Nanobody substitutions against a RibD-like pyrimidine deaminase

The surface covered by the binder consisted of two helical stretches, one near each end of the target chain, and their adjoining loops. The target was a pyrimidine deaminase RibD-like protein from Actinomycetes, and the binder was a 119-residue nanobody. All structures and binding effects were predicted by computation, and none was measured experimentally.

Target sequence: MTDKQYLKDLYWMGESIRESEKCPFDANAFAVGSVVVYDDGSDLGLELARGYSRETGRIHAEESALSKIDADDPRLLKSTIYTTLEPCSIRASGNKSLGFEGCAYLVLARKIPRVVQAWSEPGTFVDCEGKELLRAANVEVVELHELADAAKENNLHLDLSA

Starting nanobody: EVQLVESGGGLVQPGGSLRLSCAASGFLFQYFPMSWVRQAPGKGLEWVSYISGFEIVINYADSVKGRFTISRDNSKNTLYLQMNSLRAEDTASYYCARTSRGGLIYTVWGQGTLVTVSS

Modelled complex:
């Protein structure tokens, strides 16, 4: 990752964290923000959409952002989705009615070549292998650890539910 | 090396004003919610105010609403508390704290600054 790409990713992850501040509070659900950015050759690219957890109903942040873009928009082929939490493959595990859905599969279905995430699923659960699924399909997955503490702290309510 | 340093406390008469500052270092300040918390002499901690990293959520304790204003300057890594119409019951050590979303957990604390309101 180039220094220019790193600064761009840091900027858009910050915007994703900003989106996560909008989430309605729910003691049993993650607060996630996502932004989809098209690489138009400019320094920051072009934002196509953004979304946050439970923006409507029980929608996930990634789904909310992507729902605002036509599924066959050709710009998605040169886009990055920024998301504060690793997209999870719920379909394989079958146990993720708690606000997880197959957002990794949605990224694949939209043919988005690049994902930037701040942190992985809490509680050391190994059943959510979203990044492995994405990488196996040749999606670039970047883990932007510098903002992980901020993204994680937005979800400490889940750590306390025990 | 994560640090929060408060300043701006002092002695003030009832009805007066003070502005507290909290200088942050060692972390990416703008991405973290912050709170002011106070402790009157011999008393427990009382939450005062909360501001989210991007300032979308701002909340106050009922005891200070309309008199205190929390703000932040993310370019200067600084949190502020403007305190107007001060009362004797506002006498306390004031702490800034880095908090989780919604102010549920305080992850980093400053050393505090003393505010004394006395006629």
């Amino acid at each position: 990752m180039t220094d220019k790409q790193y600064l761009k990713d840091l900027y858009w992850m910050g915007e994703s964290i900003r989106e996560s501040e909008k989430c309605p509070f729910d003691a049993n659900a993650f607060a996630v923000g996502s932004v989809v950015v098209y690489d138009d050759g400019s320094d920051l690219g072009l934002e196509l959409a953004r979304g946050y957890s439970r923006e409507t109903g029980r929608i996930h942040a990634e789904e909310s952002a992507l729902s605002k873009i036509d599924a066959d928009d050709p710009r998605l082929l040169k886009s990055t989705i920024y998301t504060t939490l690793e997209p999870c493959s719920i379909r394989a595990s079958g146990n993720k009615s708690l606000g997880f859905e197959g957002c990794a599969y949605l990224v694949l279905a939209r043919k988005i070549p690049r994902v930037v995430q701040a942190w992985s699923e809490p509680g050391t659960f190994v059943d959510c292998e979203g990044k492995e699924l994405l990488r196996a399909a040749n999606v670039e997955v970047v883990e932007l650890h510098e903002l992980a503490d901020a993204a994680k702290e937005n979800n400490l309510h889940l750590d306390l539910s025990a | 090396e994560v640090q929060l340093v408060e300043s701006g406390g002092g002695l003030v008469q009832p009805g007066g004003s003070l502005r507290l500052s909290c200088a942050a270092s060692g972390f990416l300040f703008q991405y973290f919610p912050m709170s002011w918390v106070r402790q009157a002499p011999g008393k427990g901690l009382e939450w005062v105010s909360y501001i989210s990293g991007f300032e979308i959520v701002i909340n106050y304790a009922d005891s200070v609403k309309g008199r205190f204003t929390i703000s932040r300057d993310n370019s200067k890594n600084t949190l502020y508390l403007q305190m107007n119409s001060l009362r004797a019951e506002d006498t306390a050590s004031y702490y800034c704290a880095r908090t989780s979303r919604g102010g549920l957990i305080y992850t980093v604390w400053g050393q505090g600054t003393l505010v004394t309101v006395s006629s």

Numbering ran sequentially along each chain, without an antibody scheme. Each mutant was made from and compared with the incumbent, the best design so far. The first incumbent was the starting nanobody, which had no reliably modelled position on the target.

1. Binding was evaluated for F54W, in CDR2, which was predicted to hurt it. Tryptophan kept the position aromatic but enlarged it. Neither design could be placed with confidence, so no contact explained the loss.

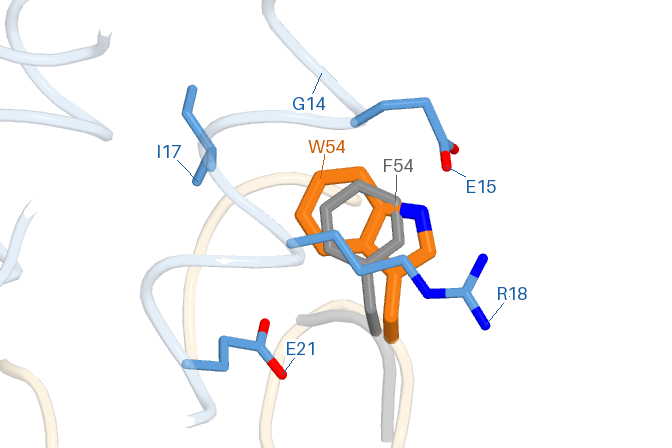
F54W, with the old side chain in gray, the new one in orange, and target residues including Ile17, Arg18 and Glu21 in blue. Only one of the repeated predictions is pictured each time, with dashes for its possible hydrogen bonds; the text follows the consensus of the predictions, so the two can differ.

2. With F54W/R101D, the binder's modelled hold on the target loosened. Alongside the larger CDR2 ring, a positive charge in CDR3 became negative. The binding geometry remained uncertain, as did the part played by the charge reversal.

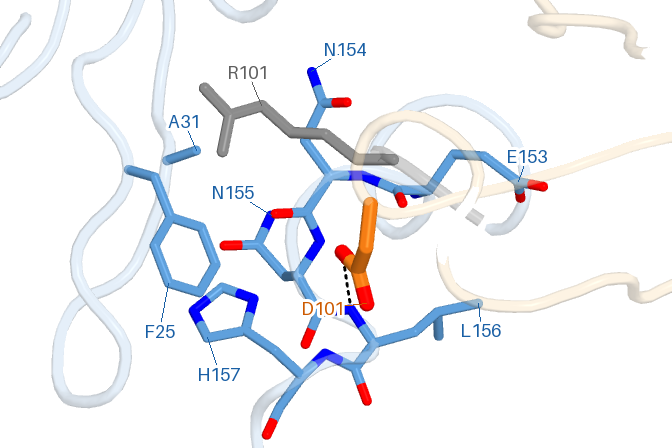
R101D, with target residues including Phe25, Glu153, Asn154 and His157.

3. F32L/V57H rendered the binder less sticky toward the target in the prediction. CDR1 lost an aromatic ring, while CDR2 exchanged a small hydrophobic side chain for a polar ring. Neither change could be tied to a dependable contact.

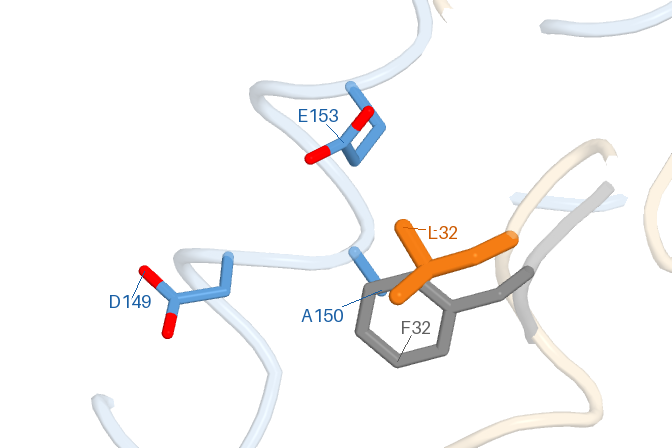
F32L beside target Asp149, Ala150 and Glu153.

4. The binder was changed by G53A, with essentially no net effect on predicted binding. Alanine added a methyl group to CDR2, which would ordinarily restrict the backbone, but the placement stayed unresolved and the incumbent was retained.

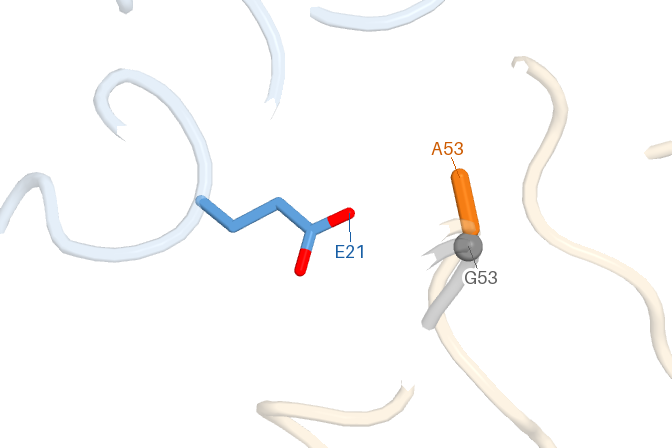
G53A near target Glu21.

5. R101H/T107L, on evaluation, neither helped nor hurt computed binding appreciably. In CDR3, a long cationic side chain became a compact ring, and a hydroxyl-bearing one became hydrophobic. No trustworthy interface emerged to show whether both were neutral or one offset the other, and the pair was not kept.

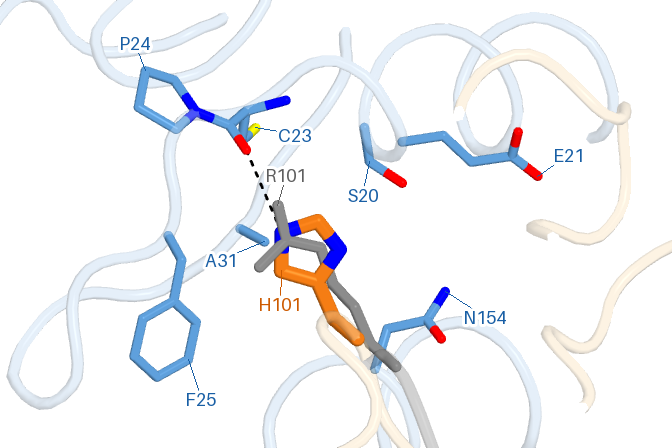
R101H, with target residues including Ser20, Glu21, Cys23 and Asn154.

6. With S100R, the predicted hold on the target weakened. Arginine brought length and positive charge to a small polar site in CDR3, but the models were too uncertain to show what it met.

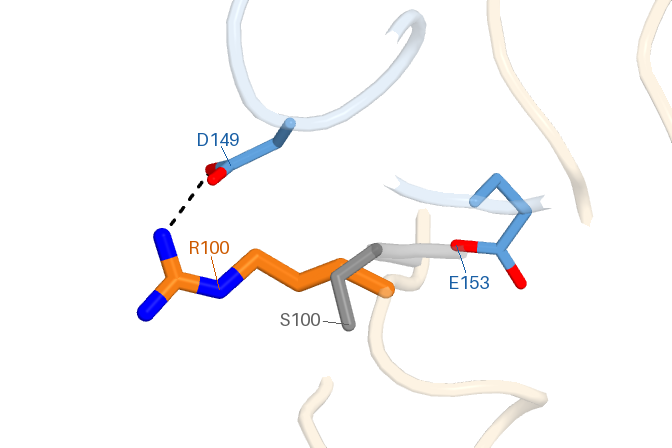
S100R near target Asp149 and Glu153, with the old binder superimposed on the new pose.

7. Y31N left the binder less sticky in the model. CDR1 traded a broad aromatic surface for a short amide. Lost packing was a plausible cause, though neither design offered reliable contacts to confirm it.

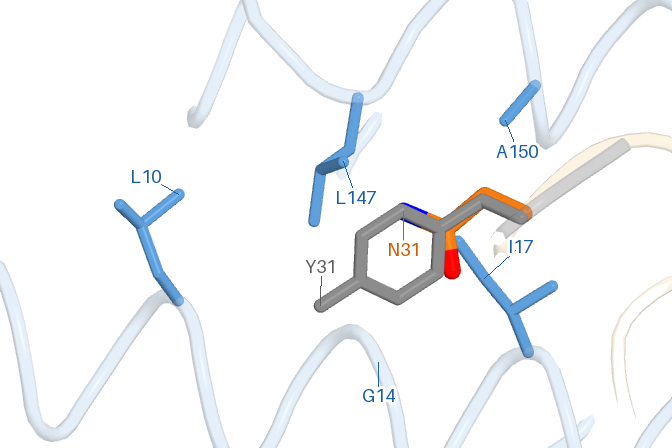
Y31N, with target residues including Gly14, Ile17 and Leu147.

8. The binder received S52K/T107R, and predicted binding was impaired. Small hydroxyl-bearing residues in CDR2 and CDR3 both became long and cationic. Without a settled orientation, the effects of bulk and charge could not be separated.

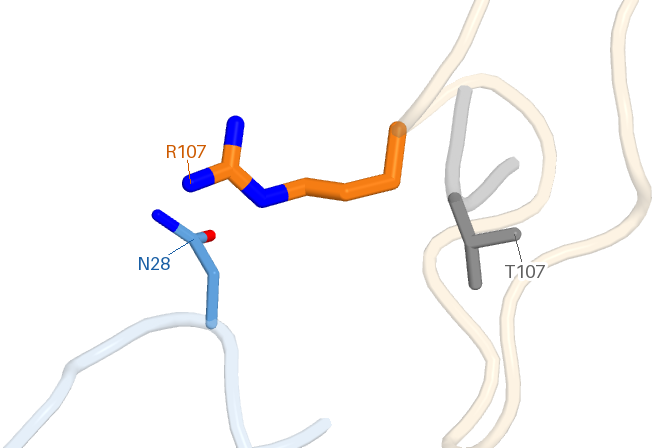
T107R near target Asn28, with the old binder superimposed on the new pose.

9. Binding was computed for F32M/I56D, which hurt it. A flexible thioether replaced a ring in CDR1, and a carboxylate replaced a hydrophobic group in CDR2. The structures were again too doubtful to supply a reason.

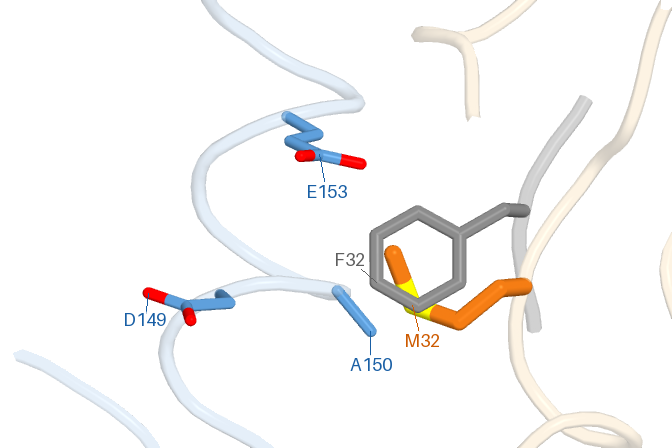
F32M beside target Asp149, Ala150 and Glu153.

10. With G53T, the expected grip on the target slackened. Since alanine had been tolerated here, the larger, branched threonine may have crowded or strained CDR2, although no reliable contacts supported that inference.

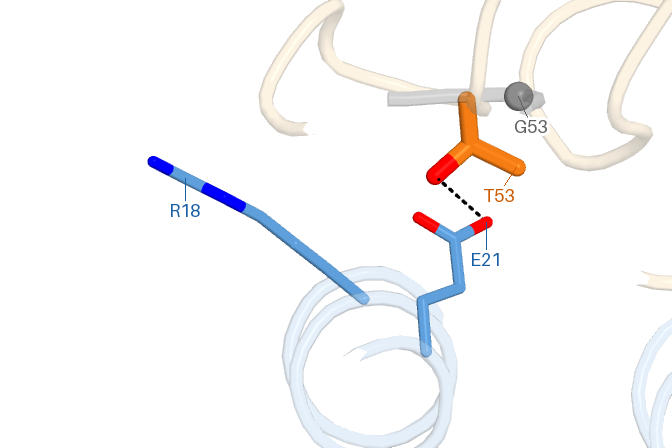
G53T near target Arg18 and Glu21.

11. R101H alone made the binder far stickier in the prediction, and this mutant became the incumbent. The nanobody now adopted a well-defined position. Its His101 lay against target Glu21, Cys23, Ala31 and Asn154 and hydrogen-bonded to the Cys23 backbone. A compact polar ring apparently suited this junction between the two parts of the site better than arginine did. Mutant 5 had carried the same histidine without benefit, which implied that T107L had cancelled the gain, perhaps because leucine could not make the hydrogen bond now seen between binder Thr107 and target Glu153.

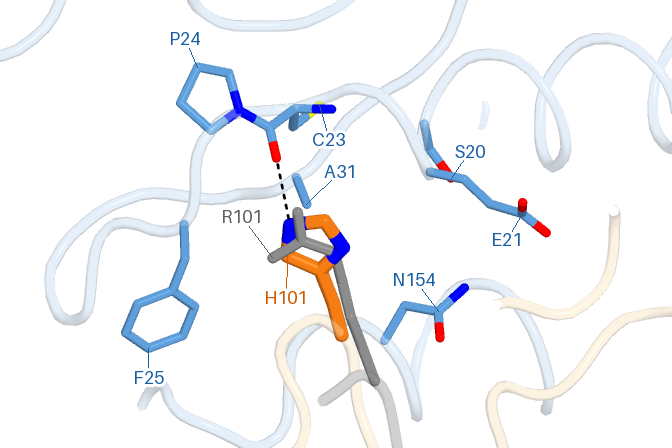
R101H among target residues including Glu21, Cys23, Ala31 and Asn154.

12. The binder was altered by I56V, and little net change in predicted binding followed. Binder Ile56 had rested on target Arg18 and Lys22. The shorter valine met Glu21 instead, while binder Phe54 gained contact with target Gly14. One set of packing contacts seemed to have replaced another of similar worth, and the incumbent stayed.

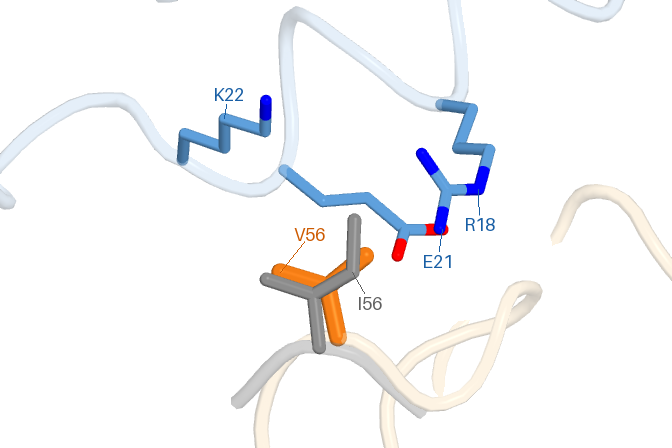
I56V beside target Arg18, Glu21 and Lys22.

13. Binding was evaluated for F32R/I56Q, which was predicted to help greatly, and both substitutions were carried forward. Binder Phe32 had lain against target Asp149, Ala150 and Glu153, a largely acidic patch. Arg32 still touched the latter two, and added a salt bridge to Glu153 and a hydrogen bond to target Asn154. Where binder Ile56 had offered only packing, Gln56 stayed against target Arg18 and hydrogen-bonded to its backbone and to Glu21. Binder Tyr31 and His101 also gained backbone hydrogen bonds with target Asn154, while binder Thr107 lost its contacts with Glu153. Both new side chains appeared better matched to their polar surroundings, but neither was tested alone.

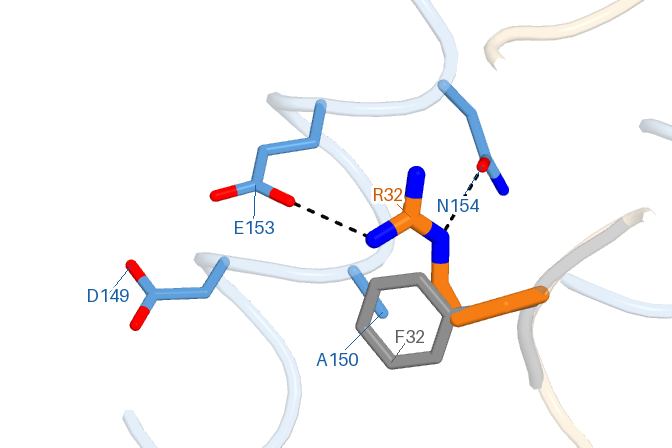
F32R with target Asp149, Ala150, Glu153 and Asn154.

14. With F54Y, the modelled hold loosened sharply. Like binder Phe54, the tyrosine sat against target Arg18 and Glu21 and made a backbone hydrogen bond to Glu21. It added a hydrogen bond to the backbone of target Gly14, and binder Ser100 gained contact with target Asn154, but binder Tyr31 lost its contact with Gly14. The hydroxyl may have been costly to bury or may have displaced Tyr31, though the contacts hardly explained so large a loss.

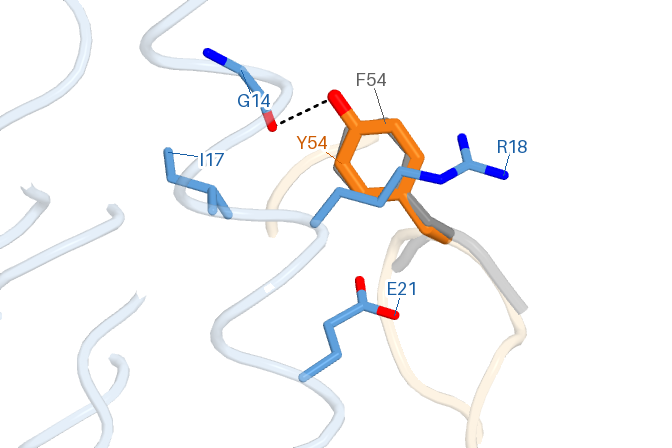
F54Y with target Gly14, Ile17, Arg18 and Glu21.

15. G102W rendered the binder stickier in the model and was adopted into the incumbent. Binder Gly102 had only grazed target Phe25, whereas tryptophan spread across Cys23, Pro24, Phe25, Asp26, Ala31 and His157. Binder Pro33 and Ser100 gained contact with target Asn154, and binder Leu104 with target Ala27. Binder His101 gave up its packing and hydrogen bond with Cys23, a cost that the broader coverage of the target's loops probably outweighed.

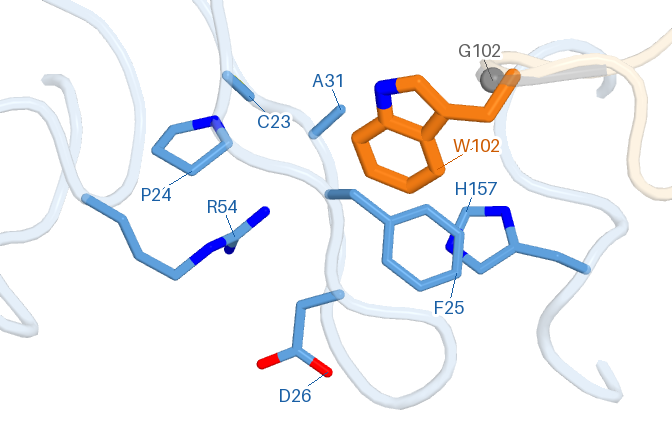
G102W, with target residues including Cys23, Pro24, Phe25 and His157.

16. The binder was changed by F54I/T107S, and a severe impairment of predicted binding followed. The nanobody could no longer be placed reliably. Binder Phe54 had lain on target Arg18 and Glu21, while binder Thr107 had merely brushed target Leu156. Loss of the ring was therefore the likelier cause, although the pair did not isolate it.

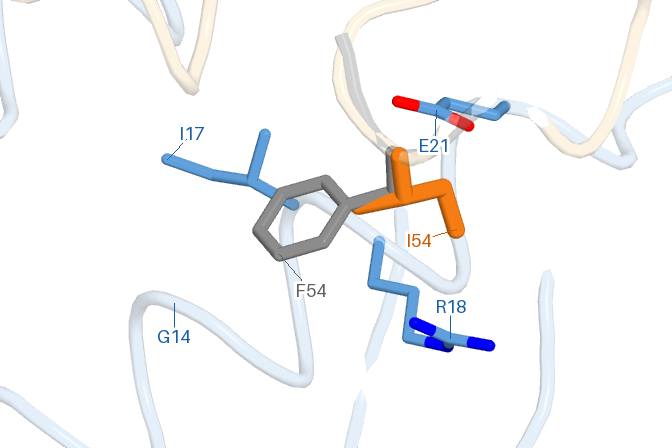
F54I with target Gly14, Ile17, Arg18 and Glu21, the mutant superimposed on the earlier design's pose.

17. Y31M/F54Y, when evaluated, hurt computed binding badly and left the interface undefined. Binder Tyr31 had covered target Gly14, Ile17 and Leu147, a nonpolar patch that flexible methionine may have fitted less well. However, F54Y had already been very damaging alone, so methionine's share was unknown.

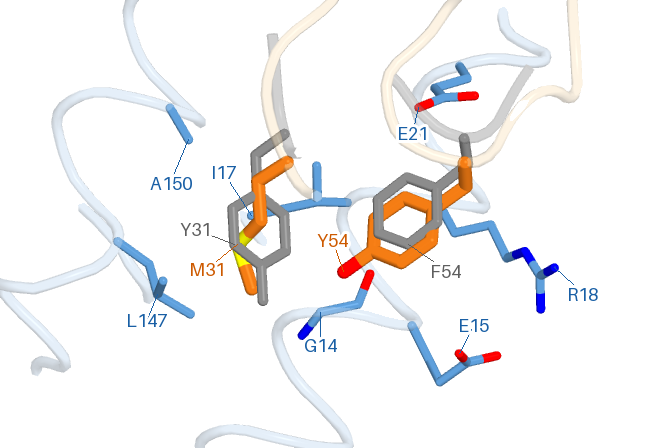
Y31M/F54Y, with target residues including Gly14, Ile17, Arg18, Glu21 and Leu147.

18. With F54Q/Q56F, the predicted hold became far weaker, and no dependable placement remained. The substitutions swapped a ring and an amide within CDR2. Binder Phe54 had packed against target Arg18 and Glu21, and binder Gln56 had hydrogen-bonded to both while touching Lys22. A phenyl side chain could not make those bonds, and the two positions' roles were apparently not interchangeable.

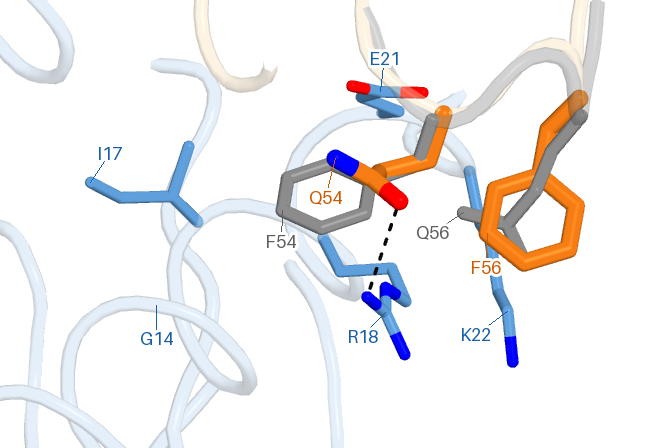
F54Q/Q56F, with target residues including Arg18, Glu21 and Lys22.

The best design overall was mutant 15, which carried F32R/I56Q/R101H/G102W. It had a confidently modelled interface and was predicted to bind far better than the starting nanobody.

Final sequence: EVQLVESGGGLVQPGGSLRLSCAASGFLFQYRPMSWVRQAPGKGLEWVSYISGFEQVINYADSVKGRFTISRDNSKNTLYLQMNSLRAEDTASYYCARTSHWGLIYTVWGQGTLVTVSS

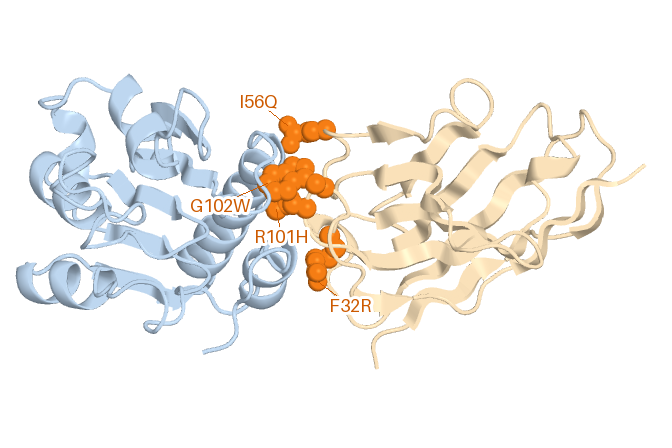
The whole final complex, with the target in pale blue, the binder in pale orange, and side chains that differ from the start as orange spheres.

The predictions favored a compact polar ring at binder position 101, where histidine ended up hydrogen-bonded to target Ser20 and, backbone to backbone, to Asn154. Beside it, they favored a large aromatic at 102 to cover the target loop around Phe25. They also favored, as a pair, arginine at 32 facing target Glu153 and glutamine at 56 bonding to target Arg18 and Glu21. Among the retained binder residues, Tyr31 and Phe54 supplied aromatic packing, Ser52 and the Gly53 backbone hydrogen-bonded to target Glu21, and Arg98 formed another salt bridge with target Glu153.

The clearest change to avoid was replacement of binder Phe54, since every mutant that altered it fared worse, even with just an added hydroxyl. Leucine at 107 was also disfavored, as were asparagine at 31, threonine at 53 and arginine at 100, although these were tried only before the nanobody had a well-defined position on the target.